# Shaping a minibinder against a NUMOD4 domain-containing protein

A methionine on one of the target's helices, ringed by binder side chains, was the landmark of this site. The target was a NUMOD4 domain-containing protein from Culicoidibacter larvae, and the binder was a 73-residue minibinder. All structures and effects on binding described here were computed, not measured.

Target sequence: MNMEIWKKIPGLDVTYEASNTGKIQRQYRSKDKLLTGYHKRGKKVVKVKRQGKMVETSWSKLVWSAFNGPIPEGGYVRRKNCRLGYELDNLILLSNKQNGKMFGGLQKKADIVVYESDQEQRFFISARSAGRYLHLSYQTVLDTINNKIKKPIYPLRKATFEERQGIVGMVRQSRGINYIEE

Starting binder: MQIYLKDKGVFAEVKEYNGKYYLFLYKEGDSPLSDDAVIIRVTSNMNFDFLEQFDLSNEEIKEIVKKLLKELQ

The two are predicted to dock like this:
Amino acid sequence: MNMEIWKKIPGLDVTYEASNTGKIQRQYRSKDKLLTGYHKRGKKVVKVKRQGKMVETSWSKLVWSAFNGPIPEGGYVRRKNCRLGYELDNLILLSNKQNGKMFGGLQKKADIVVYESDQEQRFFISARSAGRYLHLSYQTVLDTINNKIKKPIYPLRKATFEERQGIVGMVRQSRGINYIEE
Amino acid sequence: MQIYLKDKGVFAEVKEYNGKYYLFLYKEGDSPLSDDAVIIRVTSNMNFDFLEQFDLSNEEIKEIVKKLLKELQ
Repeated sequence: MNMEIWKKIPGLDVTYEASNTGKIQRQYRSKDKLLTGYHKRGKKVVKVKRQGKMVETSWSKLVWSAFNGPIPEGGYVRRKNCRLGYELDNLILLSNKQNGKMFGGLQKKADIVVYESDQEQRFFISARSAGRYLHLSYQTVLDTINNKIKKPIYPLRKATFEERQGIVGMVRQSRGINYIEE
Repeated sequence: MQIYLKDKGVFAEVKEYNGKYYLFLYKEGDSPLSDDAVIIRVTSNMNFDFLEQFDLSNEEIKEIVKKLLKELQ
């Protein structure tokens, strides 16, 4: 059973603290004021003062960084279980080292590969990914989805434009809440 | 909506597009569009031959989907 612990949130103009129970407060000279936050598209955010301006920032990031330090470039913080609160133990730092590259690649040139049978429709983000999962070479996957193999081992095809757009849309729908929107 | 499978290090999410439901599977530290992520269309007769890279059986996936769909309603 953890006692409630408060730590300073790094990188802000004034003293903000977060607790391991998922609370955030701003310290004033004579009193502390709990912040309430608000939800935008299913994500909790709050405005905090940074470099002279009020900046809308993720609640998860503020709580996590108070206890673990600054978030690495390209990192983001999520709840492990979205039915629970913003307790430190329910937060996880996610590496997005490849996030921008994969996100852009999905939108533009990478063929999403579909494994399609009567009982299953599965999407792999790329031909290389499909090859890893199916134990096929990259070239074998490409040849299969381009109909160059007479008796293919797996029922693979390219995703349609509509399927691709649907996958991108579903991911963007949840992603637009994890960061400050502009 | 997502579930974190602690013993396997896997996130599972179900999302809806045009009346169809899709299960996203990805390891912790990745994103839903990471190169190693897998997306599965959810159907009543789904059955899978090769999801062992997430250490998930067909039955486990069906239970995960059941829980996630319940939370969407």

At the start, binder K15, Y17, Y22 and F24 surrounded that methionine, target M170. Binder I39 and R41 paired backbone to backbone with target strand residues F123 and Q121, while binder D35 and D36 formed salt bridges with target R132. Each mutant was made from, and compared with, the best design so far, called the template.

## 1. Q2Y/D36I

After Q2Y/D36I, the binder showed about the same predicted affinity as the template, which was kept. Binder Y2 settled against target C82, while I36 gave up the aspartate's salt bridge to target R132 and backbone hydrogen bond to Y133. Either those bonds mattered little or new packing offset their loss.

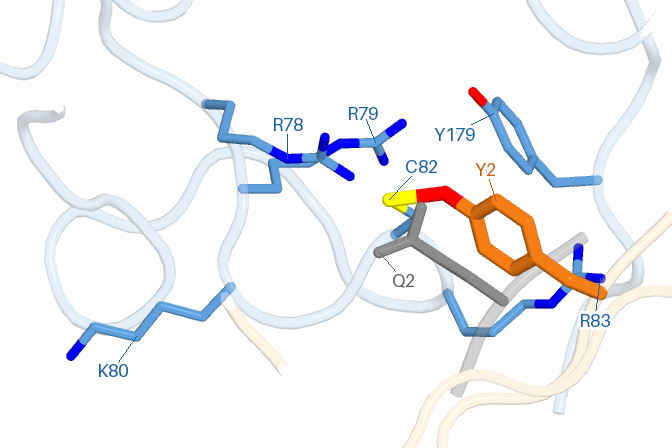
Q2Y near target R78, C82 and R83, with the old side chain gray, the new one orange and target residues blue. The close-ups each come from a single predicted structure, whose polar contacts are dashed; a bond that most other predictions lack is treated as absent in the text.

## 2. F24L

The F24L mutant underperformed the template in predicted binding and was dropped. Binder F24 had rested on target M170 and V171, whereas leucine only grazed M170 and S174, and the pose shifted. The smaller side chain probably could not cover this hydrophobic face of the helix.

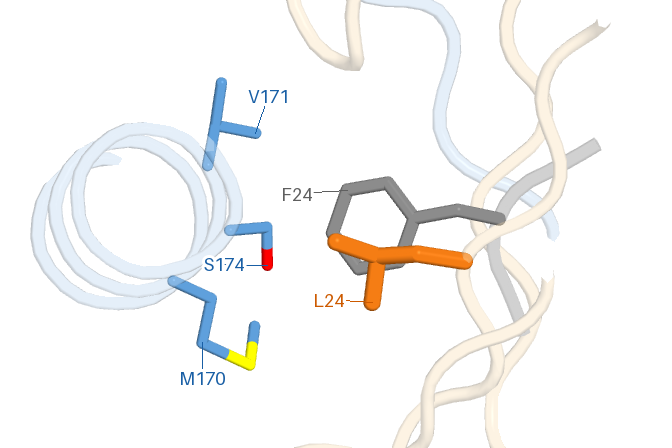
F24L beside target M170, V171 and S174.

## 3. D35E

Once D35E was introduced, the modelled interaction remained much as before, and the template stayed. The longer acid kept the hydrogen bonds to target S126 and S129 and the salt bridge to R132, adding a backbone hydrogen bond to R132. This polar patch appeared to accept either length.

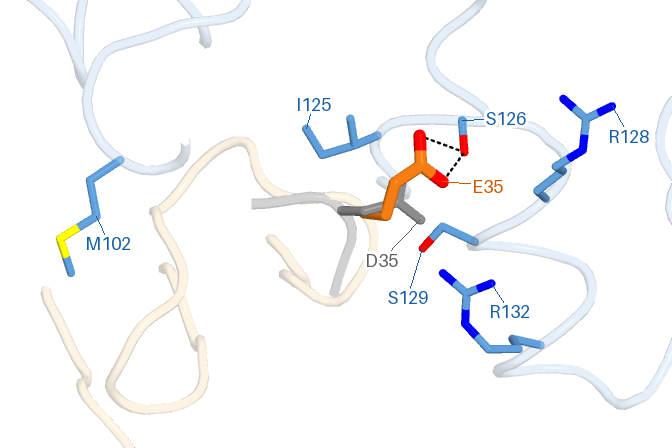
D35E among target S126, S129 and R132.

## 4. K15Y/I39M

For K15Y/I39M, the computed verdict was unfavorable, and the pair was discarded. Binder K15 had lain against target M170 and hydrogen-bonded to its backbone, and I39 had packed on target F123 and I167. The mutant could not be placed reliably on the target, so no new contacts could be read and neither replacement singled out.

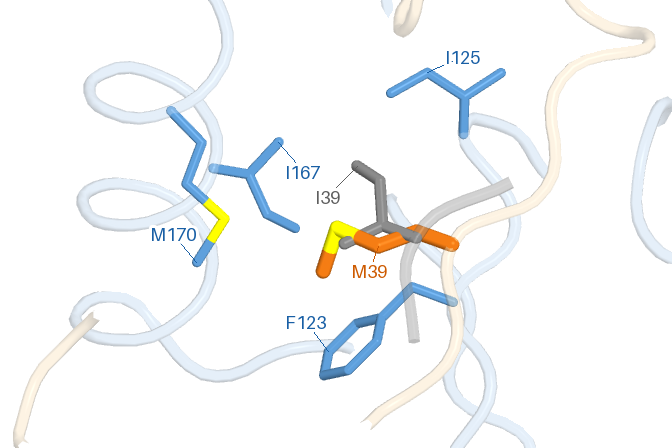
I39M with target F123, I167 and M170.

## 5. V38A/M46T

The binder bearing V38A/M46T was predicted to engage the target more tightly and became the template. Alanine lost the valine's packing on target R122, F124 and Y133, and binder position 46 still only brushed target Q119. Elsewhere, binder Y26 reached target M102 and binder D30 paired with target K101. Removing bulk may have let the binder settle differently, but the local contacts did not explain the gain.

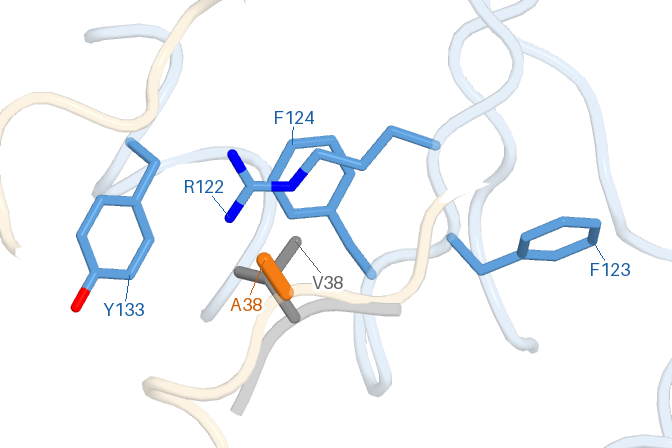
V38A next to target R122, F124 and Y133.

## 6. A37L/N45Y

Predicted binding after A37L/N45Y was about the same, so neither was retained. Binder L37 reached target V171, which alanine had not, and Y45 remained at the fringe of target Q119. However, the pose moved and binder L33 lost its own contact with V171, suggesting that one hydrophobic contact had been traded for another.

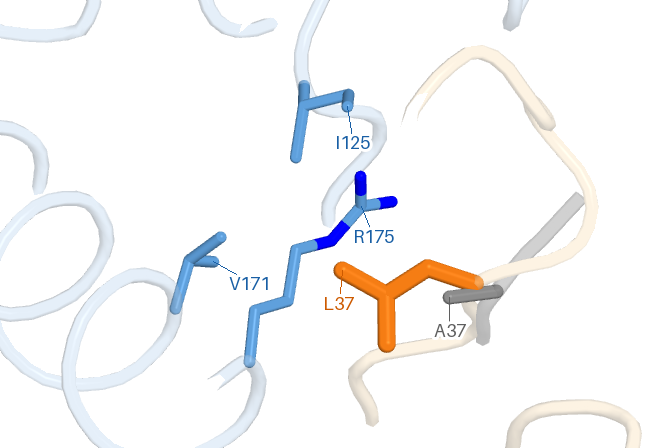
A37L near target I125, V171 and R175, with the old binder laid onto the new pose.

## 7. L5Y/F50I

With L5Y/F50I, computed affinity stayed level with the template, which remained in place. Binder position 5 lost its contact with target E182. Binder F50 had packed on target Y115, L134 and Y154; isoleucine kept Y115 and leaned toward E120, R122 and Y133. An aromatic ring seemed optional here, at least when another hydrophobic side chain took its place.

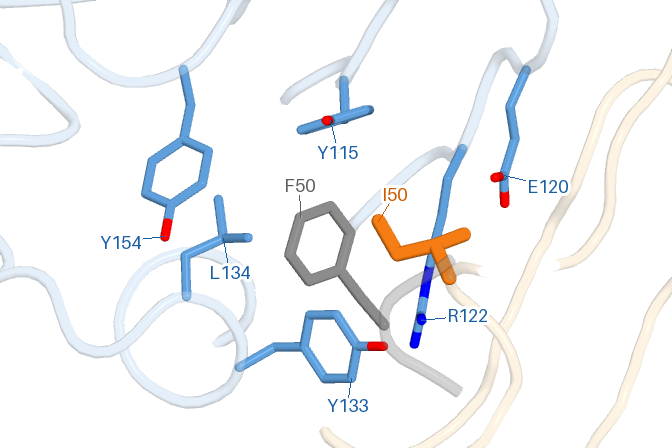
F50I among target Y115, R122, Y133, L134 and Y154.

## 8. F24W/I39T

The F24W/I39T mutant fell behind the template in predicted binding and was set aside. Binder W24 still lay on target M170 and V171, and T39 kept both the backbone pairing and the packing with target F123. Binder S31 lost contact with target K101, but so little change hardly explained the result. Tryptophan may have been too bulky, or threonine too polar for its hydrophobic neighbor.

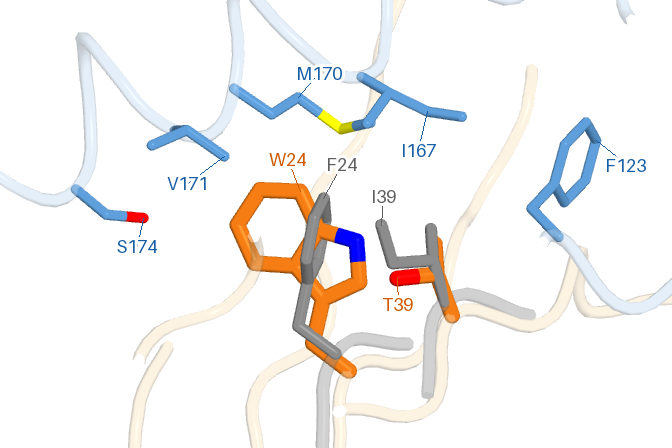
F24W and I39T against target F123, I167, M170 and V171.

## 9. Y22F/L51F

With Y22F/L51F in place, the modelled interaction was essentially unchanged, and the template was kept. Binder F22 packed on target F123 and M170 just as tyrosine had, implying that the hydroxyl contributed little. Binder F51 made fuller contact with target R122 than leucine had, without evident benefit.

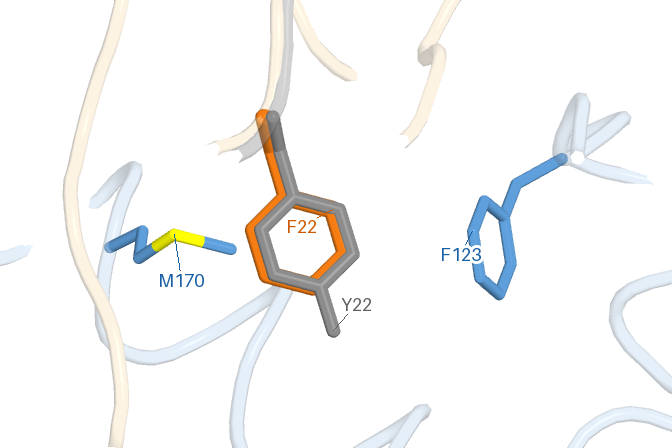
Y22F beside target F123 and M170.

## 10. E28A

The computed verdict on E28A was neutral, and it was not carried forward. Binder E28 had touched target I92, whereas alanine had no lasting partner. Nearby binder contacts with target K101 and M102 also vanished, while binder Q53 gained a hydrogen bond to target R122. This edge of the interface appeared to count for little.

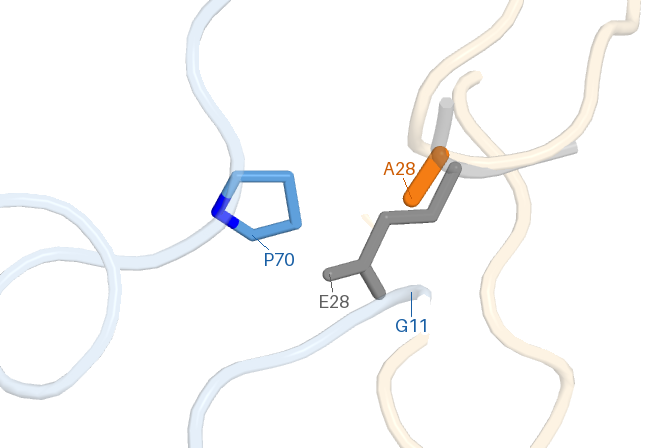
E28A with target G11 and P70, the old binder laid onto the new pose.

## 11. D35E/N47E

The D35E/N47E binder was predicted to hold the target more tightly and took over as template. Binder E35 lost the salt bridge to target R132 but gained a hydrogen bond to S126, staying against I125. Binder E47 kept the backbone pairing with target Q119 and added packing on it. D35E alone had been neutral, which pointed toward position 47, but that was on an earlier template, so the credit remained uncertain.

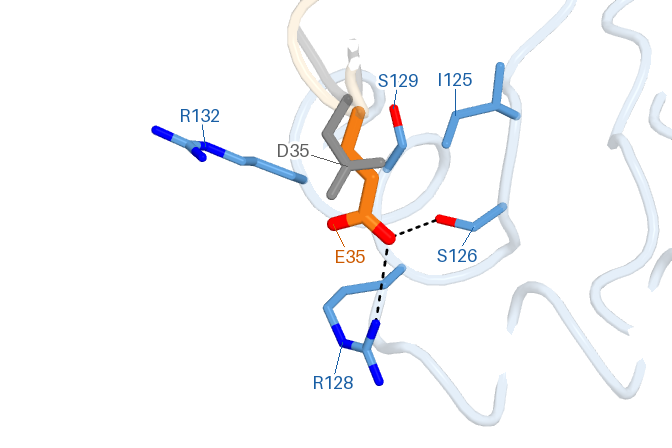
D35E near target I125, S126, S129 and R132.

## 12. K15L

Modelled binding after K15L was stronger, and this mutant became the template. Lysine had packed only on target M170, while leucine spread across M170, V171 and S174. Binder F24 also reached target I167, and binder E13 and Y26 formed a salt bridge and a hydrogen bond, respectively, with target R175. A compact, uncharged side chain probably suited this hydrophobic surface, and removing a positive charge may have eased the approach of R175.

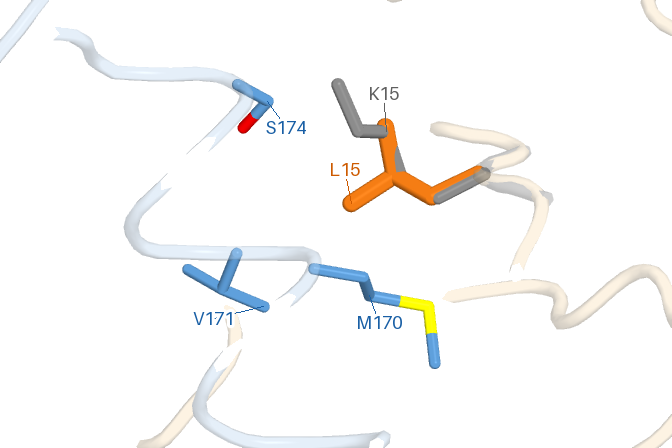
K15L against target M170, V171 and S174, with the old binder laid onto the new pose.

## 13. Y26F/S31A

After Y26F/S31A, predicted affinity was on a par with the template, which stayed. Without its hydroxyl, binder position 26 lost the hydrogen bond to target R175, although binder P32 now packed on that arginine. Binder A31 only skimmed target K101 and M102. The hydrogen bond therefore looked dispensable.

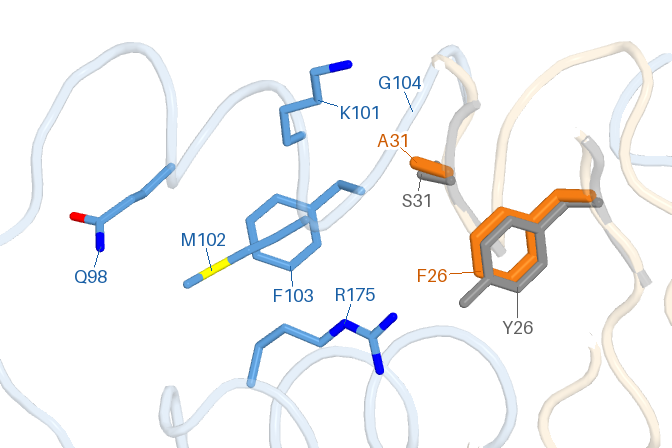
Y26F and S31A near target K101, M102 and R175.

## 14. F11M/Q53E

The F11M/Q53E mutant ranked below the template in computed binding and was abandoned. Neither residue at binder position 11 made steady contact. Binder Q53 had packed on and hydrogen-bonded to target Y133, but glutamate did neither, and binder D36 lost Y133 too. An added charge near D36 may have disrupted this cluster, though an indirect effect of F11M could not be excluded.

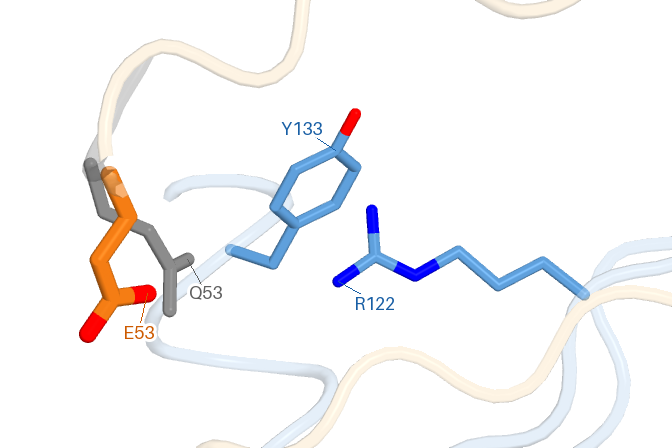
Q53E beside target R122 and Y133.

## 15. T43R/D49S

Once T43R/D49S was introduced, the predicted interaction strengthened, giving a new template. Binder D49 had sat close to the like charge of target E120. Serine removed that repulsion and hydrogen-bonded to E120, keeping the backbone bonds to E120 and R122. Binder R43 came lightly against the acidic stretch from target S117 to Q121, and binder N45 gained a hydrogen bond to the backbone of target D118. Better charge matching was a plausible cause, to which either replacement could have contributed.

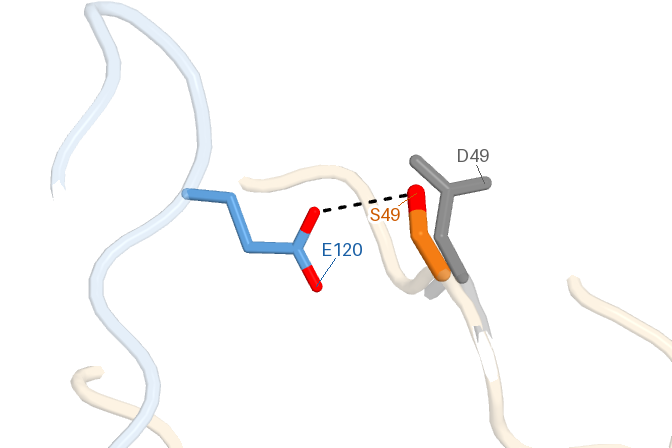
D49S facing target E120.

## 16. Y17W/K67R

For Y17W/K67R, the modelled effect on binding was negligible, and the template stood. Binder W17 kept the tyrosine's contacts with target G166 and M170 and extended to E162 and E163, while position 67 stayed out of the interface. Covering these charged residues with a larger ring apparently added little.

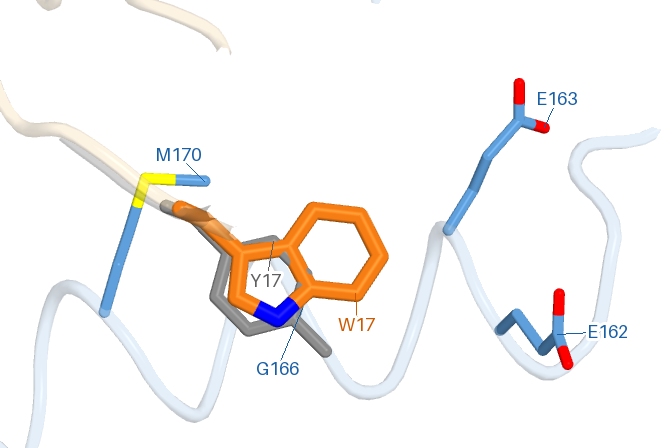
Y17W along target E162, E163, G166 and M170.

## 17. D7S/E47K

The binder bearing D7S/E47K was expected to bind about as tightly as the template and was not adopted. Binder position 7 had no steady contact either way. Binder K47 paired with and packed on target Q119 as glutamate had, though binder N45 lost its bond to target D118. Tolerance of the reversed charge suggested that backbone pairing and side-chain length mattered more at position 47.

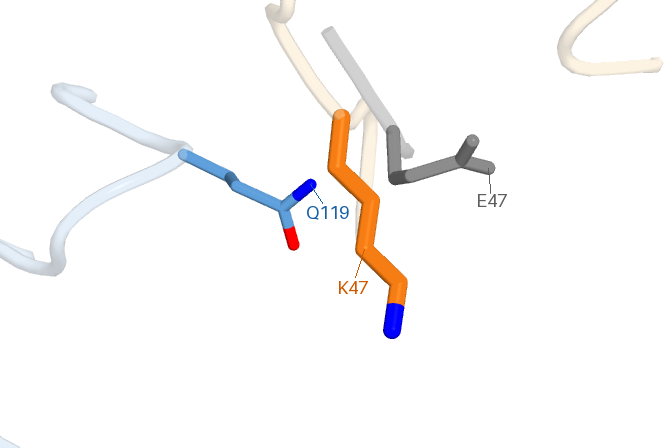
E47K beside target Q119.

## What the target wants from a binder

The best design came from mutant 15 and carried K15L/D35E/V38A/T43R/M46T/N47E/D49S. Its predicted binding was far better than that of the starting binder, and its interface was modelled with confidence.

Final binder: MQIYLKDKGVFAEVLEYNGKYYLFLYKEGDSPLSEDAAIIRVRSNTEFSFLEQFDLSNEEIKEIVKKLLKELQ

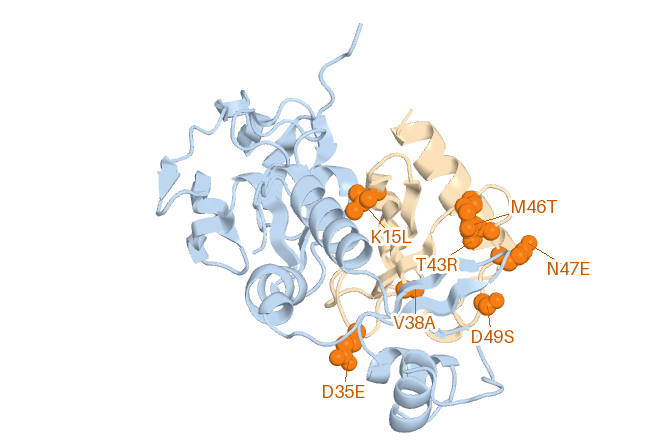
The whole final complex, with the target pale blue, the binder pale orange and side chains that differ from the start as orange spheres.

The predictions favored a hydrophobic cover over target M170, V171, I167 and F123: leucine at binder position 15, phenylalanine at 24, aromatic rings at 17 and 22, and isoleucine at 39. Leucine at 24 was disfavored, and both pairs that replaced I39 fared worse, though neither isolated it.

Along the target's Q119 to F123 stretch, the favored design kept backbone hydrogen bonds through binder positions 39, 41, 47, 49 and 50. It had a small residue at 38, a long side chain of either charge at 47 and a hydrophobic one at 50. Near target D118 and E120, the predictions preferred arginine at binder 43 together with serine at 49, and against target Y133 they supported keeping binder Q53.

The main things to avoid, by these predictions, were a thinner cover over target M170 and, more tentatively, acids at binder positions 49 and 53. Extra bulk at the rim brought no computed gain.